The target is immunity protein Imm1 from Paenibacillus.

Target sequence: MIKSISIDAWNGATFKEEIVVNPTWTDTLSILRKLDGDKFTLVFFEVSDTDSALVGGGPEYFIVSITIDDSIYTLMNDKQGNSEIPLVAGGQLGNYCDNICIELIPMLEVIRYFYETGKLLELHKWKQE

Starting nanobody (residues numbered sequentially along each chain): EVQLLESGGGLVQPGGSLRLSCAASGFRLRLYGMSWVRQAPGKGPEWVSGILPIAGITYYAASVKGRFTISRDNSKNTLYLQMNSLRAEDTAVYYCARVNGAGFDPEDNPRGQGTLVTVSS

Modelled complex:
Amino acid sequence: MIKSISIDAWNGATFKEEIVVNPTWTDTLSILRKLDGDKFTLVFFEVSDTDSALVGGGPEYFIVSITIDDSIYTLMNDKQGNSEIPLVAGGQLGNYCDNICIELIPMLEVIRYFYETGKLLELHKWKQE
Amino acid sequence: EVQLLESGGGLVQPGGSLRLSCAASGFRLRLYGMSWVRQAPGKGPEWVSGILPIAGITYYAASVKGRFTISRDNSKNTLYLQMNSLRAEDTAVYYCARVNGAGFDPEDNPRGQGTLVTVSS
Repeated sequence: MIKSISIDAWNGATFKEEIVVNPTWTDTLSILRKLDGDKFTLVFFEVSDTDSALVGGGPEYFIVSITIDDSIYTLMNDKQGNSEIPLVAGGQLGNYCDNICIELIPMLEVIRYFYETGKLLELHKWKQE
Repeated sequence: EVQLLESGGGLVQPGGSLRLSCAASGFRLRLYGMSWVRQAPGKGPEWVSGILPIAGITYYAASVKGRFTISRDNSKNTLYLQMNSLRAEDTAVYYCARVNGAGFDPEDNPRGQGTLVTVSS
């Protein structure tokens, strides 16, 4: 069960954290669709002390990281990882291998499954960190 | 109130190892870019290492790459710097810093008070 979801909202060098407690899926979808890689760059899902999720980036590509029992898993696509895509997450510009840069629909699919079950959608590839 | 408290510095011989800690309070460390910066006596600050808030991506200055490892423990809200194969030129005060956004402003880049590492025979 998701206790809360938060999103950053940047204004220059400062930001506000916007929080929704006990979010519905409609709340969650609305927040995830805000990610634009500029004003809104990182969504945090709090489940417990050991389970959480992060979605960073936008508007086209996202990094998806899910933590279960303190183990961190990053969602992978089918690309070779031969190039990098610049994305902003947590207000920080980074260069991310293209094989972890996830498009909107797969991101939503994986996050919805996590929202409903607390588990990784095993049809996708995950890299344990 | 945002606070960063560095610890773990000390006197160590060349070739030795040391682990620095940075305890964060007032914010969730996992959600921010974090860095280690050092300042040797009589010199300006030098960026050492950084960690991004997602995907476990880390960066290192060329002078420390392969010898130093940045990491964090989300359950303890603590950032670490493992320093191996230490050299005399690593002698400095080490600070952890929270990297805020795109702007540079001392008020927007909180850092701790620092911990002294001395590498000497």

All structures and effects on binding here are computed, and none has been checked by experiment.

## Variant 1

Binder R28 hydrogen-bonds to target S6, forms a salt bridge with E17 and rests on F44, while binder P53 and D108 touch target A89 and A13, respectively. What does R28K+P53L+D108G do?

Prediction: It scores below the starting design, which remains the incumbent. No reliable pose emerges, so the new contacts are unknown. Lysine keeps arginine's charge but lacks its broad hydrogen-bonding head, though any of the substitutions could be responsible.

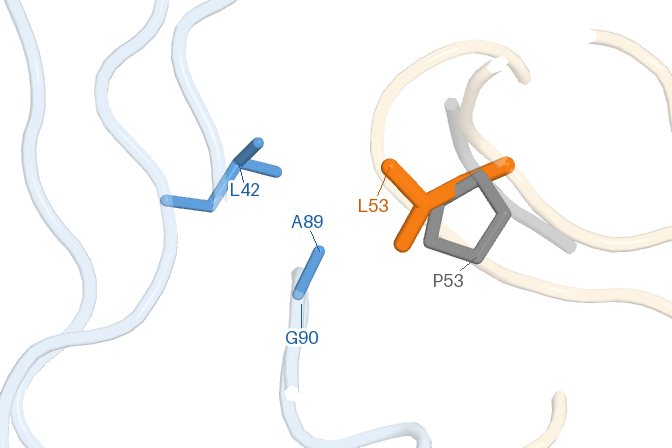
P53L near target L42, A89 and G90, with the old side chain gray, the new one orange and target residues blue. The close-ups each come from a single predicted structure, whose polar contacts are dashed; the text goes by what most predictions agree on, which may be fewer bonds.

## Variant 2

Binder G103, in CDR3, makes no steady contact with the target. Does G103Y make a difference?

Prediction: It scores level with the incumbent and is not kept. The tyrosine finds no lasting partner either. Hydrogen bonds appear from binder R30 to target S52 and between the backbones of binder A102 and target G91, without net benefit.

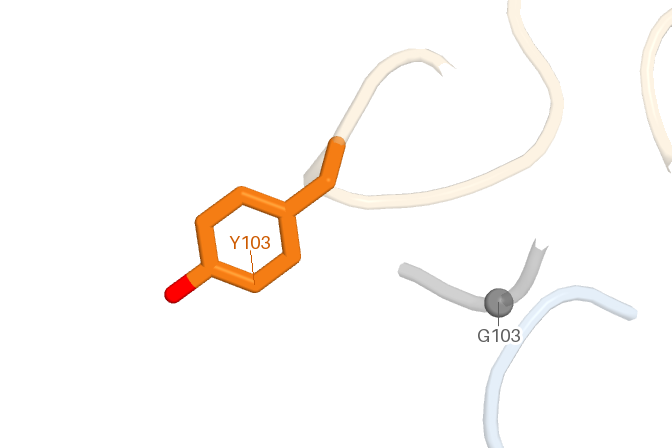
G103Y, with the old binder laid onto the new pose and no target residue near enough to draw.

## Variant 3

In CDR2, binder A55 grazes target I63, T74, Y96, I100 and E129, and binder G56 just reaches E129. How does A55N+G56N fare?

Prediction: The modelled interface deteriorates sharply, and the binder cannot be placed with confidence. Polar amides may fit poorly beside this partly hydrophobic patch, or the loop may need glycine's flexibility.

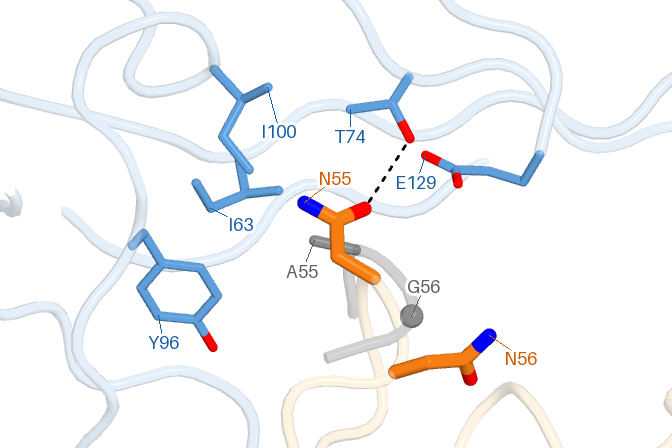
A55N+G56N with target I63, T74, Y96, I100 and E129.

## Variant 4

Binder G33 in CDR1 lightly touches target Q92, and G101 in CDR3 skims target W10, G91 and Q92. What follows from G33Y+G101A?

Prediction: The variant underperforms badly in silico and has no dependable pose. Crowding by the bulky tyrosine is plausible, but its effect cannot be separated from the alanine's.

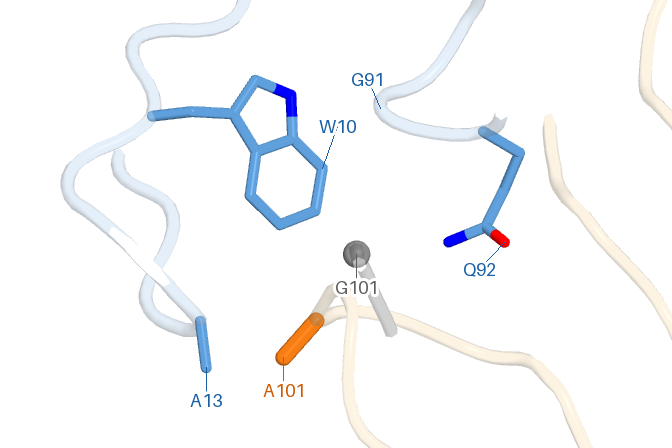
G101A with target W10, A13, G91 and Q92.

## Variant 5

Binder P53, in CDR2, sits against target A89. What happens with P53W alone?

Prediction: It is inferior by the score, and its placement is uncertain. Proline is compact and restrains the backbone, so tryptophan may both overfill the site and alter the loop's shape.

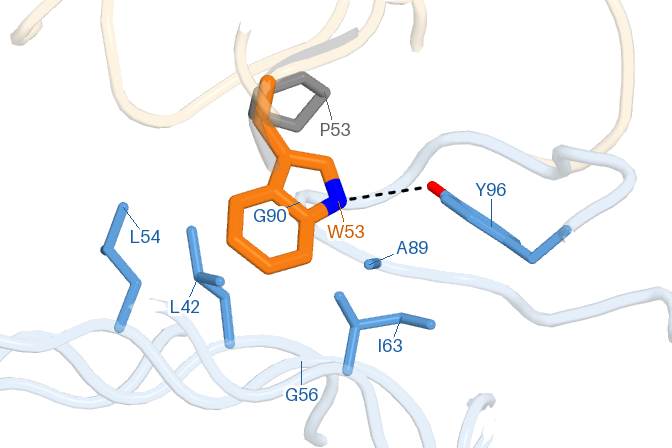
P53W among target residues including L42, A89, G90 and Y96.

## Variant 6

Binder V99, in CDR3, leans on target Q92. How does the interface respond to V99I?

Prediction: The modelled interface is essentially unchanged, and valine stays. Isoleucine meets the same glutamine, so one more carbon seems to offer this polar partner little.

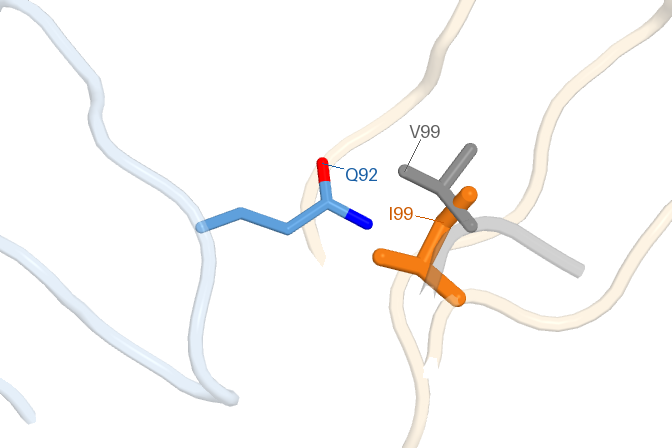
V99I beside target Q92.

## Variant 7

Binder I57, in CDR2, lies against target Y96. What is the effect of I57T?

Prediction: It scores about the same as the incumbent and is set aside. Threonine only brushes target N95, and binder I54 loses its packing with target V55, S65 and Y96, while binder P53 gains target Q92. The contacts do not explain why these losses cost so little.

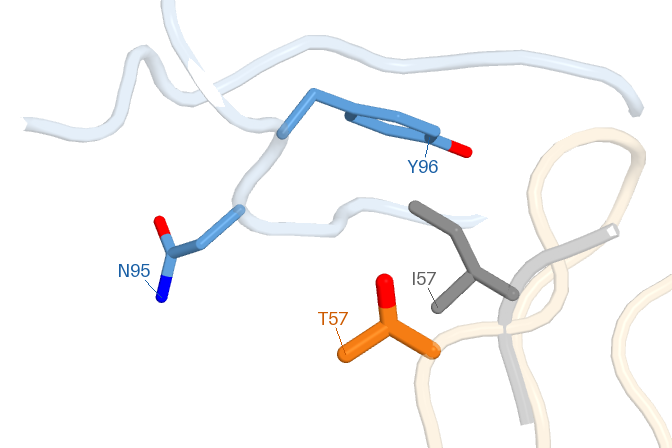
I57T with target N95 and Y96.

## Variant 8

Binder I54, in CDR2, nestles among target L54, V55, I63, S65 and Y96, whereas binder A102 hardly reaches target G91. Where does I54F+A102P land?

Prediction: It scores below the incumbent, with no trustworthy pose. The ring might suit the hydrophobic patch less well than a branched chain, or proline might distort CDR3.

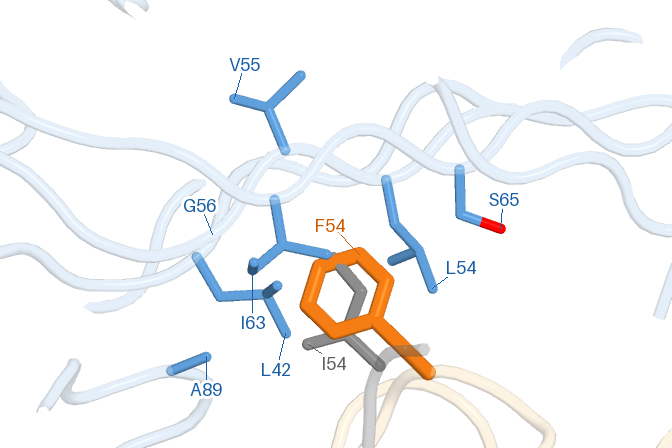
I54F among target residues including L54, V55, I63 and S65.

## Variant 9

Binder V99 touches target Q92 with a purely hydrocarbon side chain. What does V99N bring?

Prediction: The variant is superior by the score and becomes the incumbent. N99 hydrogen-bonds to target Q92. Since isoleucine was neutral here, the gain probably reflects a polar match to glutamine more than added size.

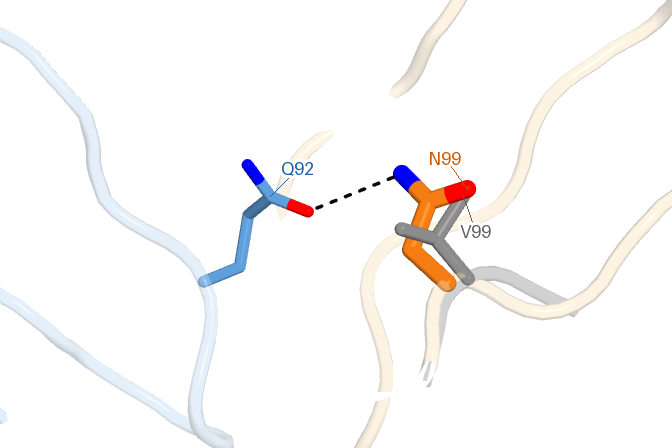
V99N beside target Q92.

## Variant 10

Binder Y32, in CDR1, rests on target F15, and binder G101 makes only glancing contact with target W10 and G91. How does Y32F+G101N compare?

Prediction: The modelled interface improves greatly, and both substitutions join N99 in the incumbent. F32 contacts both target W10 and F15, while N101 lies against W10 and hydrogen-bonds to the backbone of target G12. Binder P53 and N99 also gain packing with target A89 and Q92, respectively. Better coverage of the aromatic patch is a likely reason, although neither substitution can be credited alone.

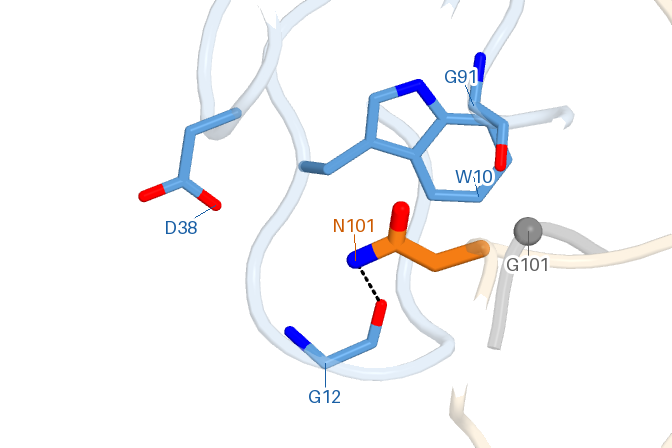
G101N with target W10, G12, D38 and G91.

## Variant 11

Binder L31, in CDR1, contacts target L42 and F44, and binder P53 contacts target A89. What comes of L31Y+P53Y?

Prediction: The pair is computed to be strongly unfavorable, and no convincing pose is found. Every variant so far that enlarges position 53 has scored lower, which suggests limited room, but Y31 may contribute too.

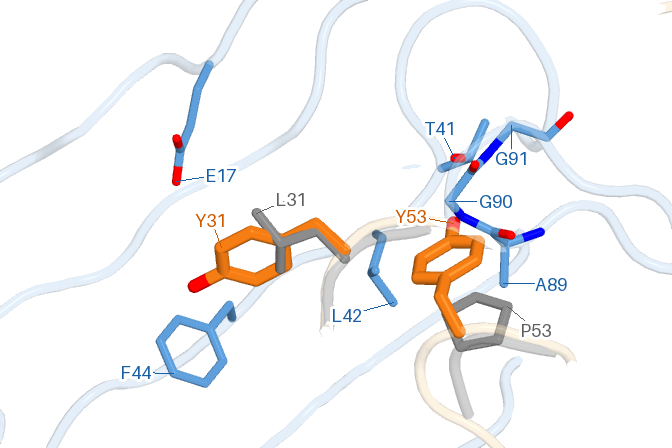
L31Y+P53Y laid onto the earlier design's pose, near target residues including L42, F44 and A89.

## Variant 12

In the incumbent, binder A55 is in close contact with target Y96. What does A55W do there?

Prediction: It scores far below the incumbent. Tryptophan reaches target S65, T74 and E129 and hydrogen-bonds to T74. Other contacts form elsewhere, but binder R30, L52 and I54 lose their packing with target F44, Y96 and S65, respectively. The large ring seems to win its contacts by disturbing the surrounding fit.

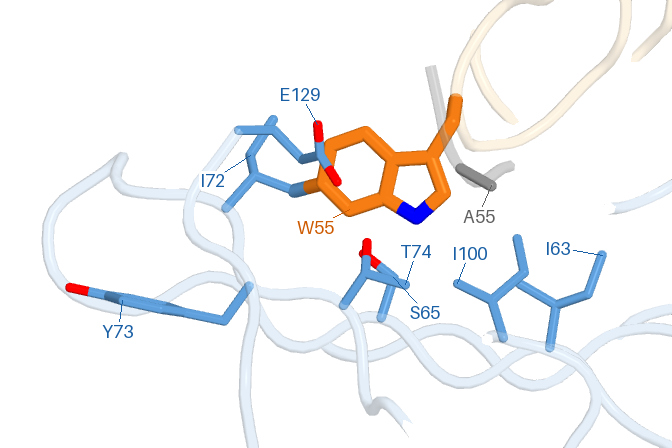
A55W among target residues including S65, T74 and E129.

## Variant 13

Binder R30 now rests on target F44 and binder I57 on target Y96, while binder N101 touches target W10 and bonds to the G12 backbone. What is the result of R30V+I57L+N101T?

Prediction: It outperforms the incumbent in silico, and all three substitutions are carried forward. V30 and L57 keep the same aromatic partners. T101 touches target A13 and hydrogen-bonds through its backbone to target Q92. New hydrogen bonds also join the binder's N99 backbone to Q92 and its N100 to the A13 backbone.

Binder P53 trades target A89 for L42, and binder L31 and L52 let go of target L42 and Y96, respectively. The richer CDR3 bonding may outweigh these losses, but no single substitution is isolated.

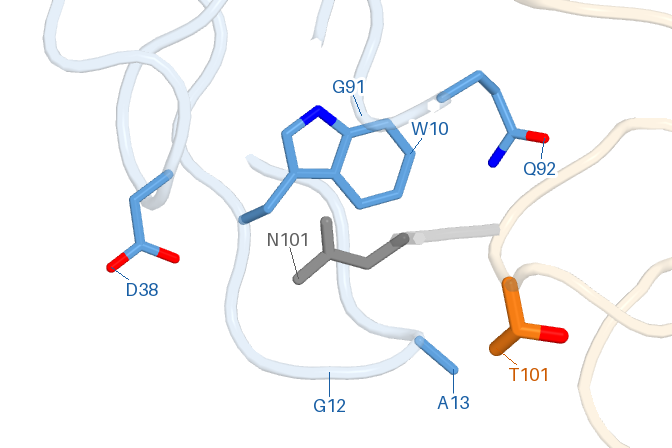
N101T with target residues including W10, G12, A13 and Q92.

## Variant 14

Binder F32 lies against target W10 and F15. How does F32T turn out?

Prediction: The modelled interface deteriorates severely. Threonine retains F15 but loses W10. Despite some new packing elsewhere, CDR3 gives up the N99 backbone bond to target Q92, along with the N100 bond and T101 contact to target A13. An aromatic ring at position 32 probably both covers the target's rings and helps position CDR3.

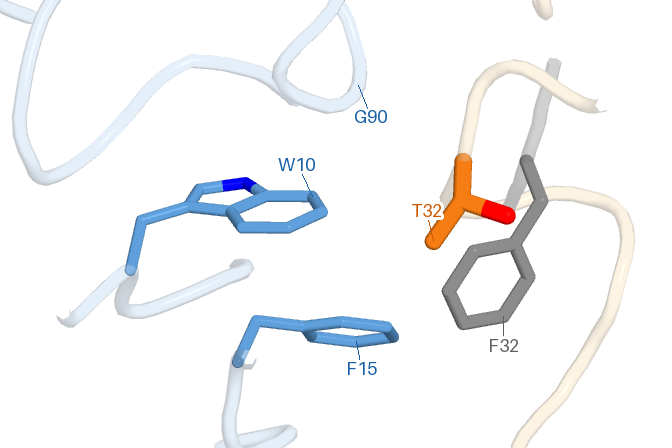
F32T with target W10, F15 and G90.

## Variant 15

Binder I54 still sits among target L54, V55, I63, S65 and Y96. What does I54F do by itself?

Prediction: It is computed to be unfavorable. Phenylalanine adds target L42, G56 and A89 but loses Y96, and binder A55 also leaves Y96 for target E129. Touching more residues need not mean fitting better: isoleucine's shape appears to suit this patch, consistent with variant 8.

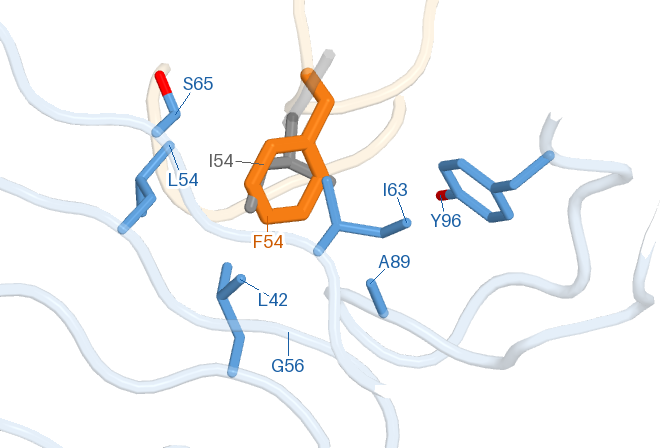
I54F among target residues including L42, L54, I63, A89 and Y96.

## Variant 16

Binder I54 occupies the hydrophobic patch around target L54 and I63, binder A55 touches target Y96, and binder Y59 hydrogen-bonds to the backbone of target N95. What happens with I54R+A55V+Y59I?

Prediction: The variant is far inferior by the score, and the binder shifts position. R54 takes up a salt bridge with target E17 and packing with F44, both of which binder R28 loses, and binder V30 leaves F44 too. V55 meets target L54 and I72, while I59 touches target Y96 without the N95 bond. A charge poorly suited to the hydrophobic patch may drive the shift, though the other substitutions could share the blame.

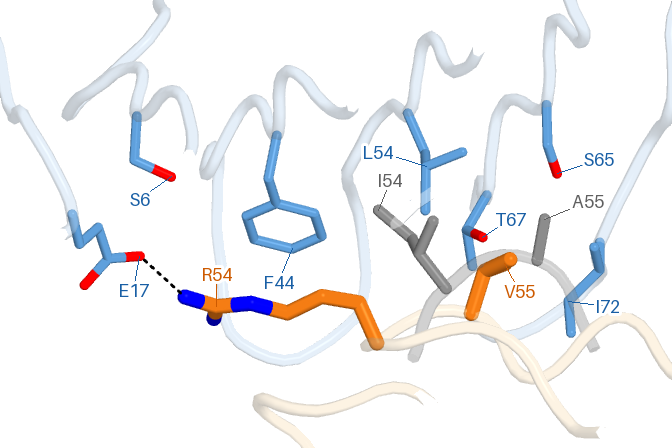
I54R+A55V, with the old binder laid onto the new pose, near target residues including E17, F44, L54 and I72.

## Variant 17

Binder R28 engages target S6, E17 and F44, binder L31 also touches F44, and binder Y59 bonds to the target's N95 backbone. How does R28P+L31N+Y59F perform?

Prediction: It underperforms in silico by a wide margin, leaving no credible pose to inspect. The substitutions remove a positive charge, a hydrophobic side chain and a hydroxyl at once, and any of these losses might matter.

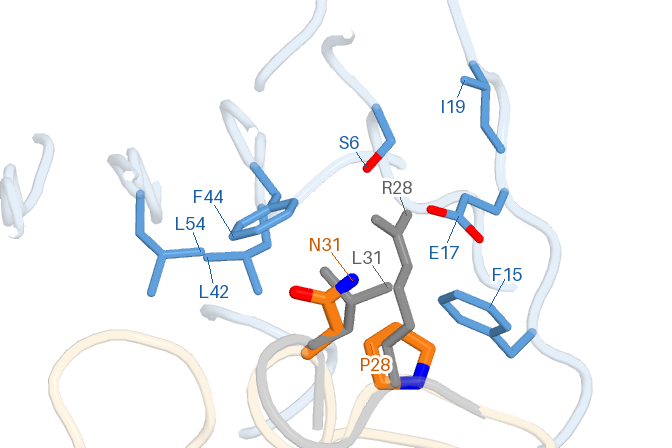
R28P+L31N laid onto the earlier design's pose, near target residues including S6, E17, L42 and F44.

## Variant 18

Binder V30 contacts target F44, and binder A55 contacts target Y96. What does V30L+A55L yield?

Prediction: It scores below the incumbent. L30 moves to target L54, and L55 touches target I63 as well as Y96. Neighboring contacts rearrange, with binder R28 losing its salt bridge to target E17 and binder I54 exchanging target V55 for L42. The longer side chains may nudge both loops out of their preferred fit.

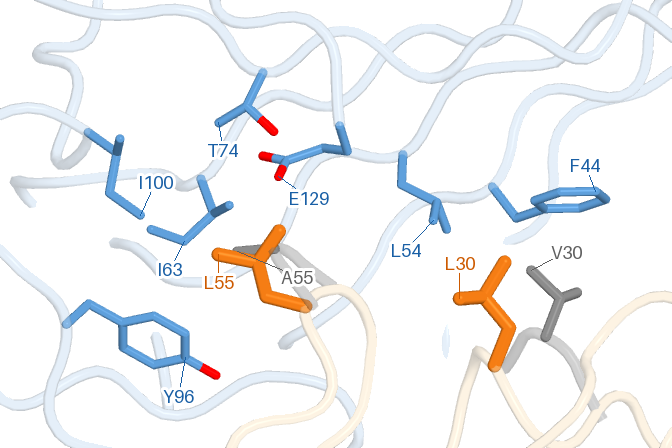
V30L+A55L with target residues including F44, L54, I63 and Y96.

## The final design and what the predictions favor

The best design is variant 13, which carries R30V+Y32F+I57L+V99N+G101T relative to the start. It scores far above the starting nanobody, and its interface is predicted with confidence.

Final sequence: EVQLLESGGGLVQPGGSLRLSCAASGFRLVLFGMSWVRQAPGKGPEWVSGILPIAGLTYYAASVKGRFTISRDNSKNTLYLQMNSLRAEDTAVYYCARNNTAGFDPEDNPRGQGTLVTVSS

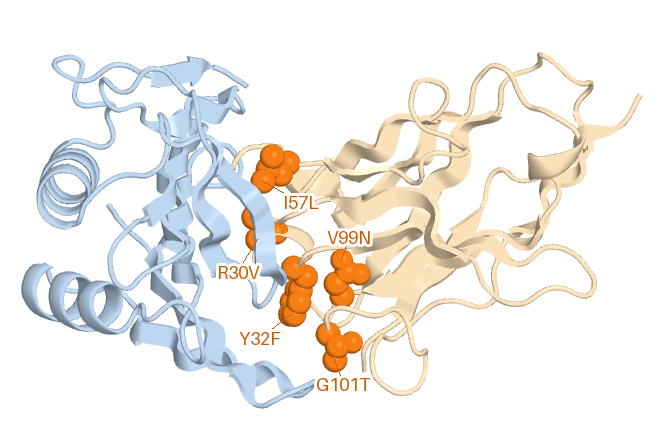
The whole final complex, with the target pale blue, the binder pale orange and side chains that differ from the start as orange spheres.

In CDR1, the predictions favor an aromatic residue at position 32, with phenylalanine spanning target W10 and F15. They also support keeping R28 for target S6 and E17, with aliphatic residues at 30 and 31 against target F44, although these three positions were changed only in combinations.

In CDR2, they favor a compact hydrophobic surface: proline at 53, isoleucine at 54 against the patch around target L54 and I63, and a small alanine at 55 beside target Y96. Position 57 appears more tolerant, with leucine resting on Y96 in the best design. Binder Y59 supplies a hydrogen bond to the target's N95 backbone, though its value was never isolated.

In CDR3, they favor modest polar residues, N99, N100 and T101, whose side chains and backbone engage target W10, A13 and Q92.

The changes to avoid are added bulk at binder positions 53 to 55, loss of the ring at 32 and, less certainly, a charge at 54 or replacement of the glycines at 33 and 56. In these models, the target rewards well-placed polar contacts around a snug hydrophobic center more than larger side chains that simply touch more residues.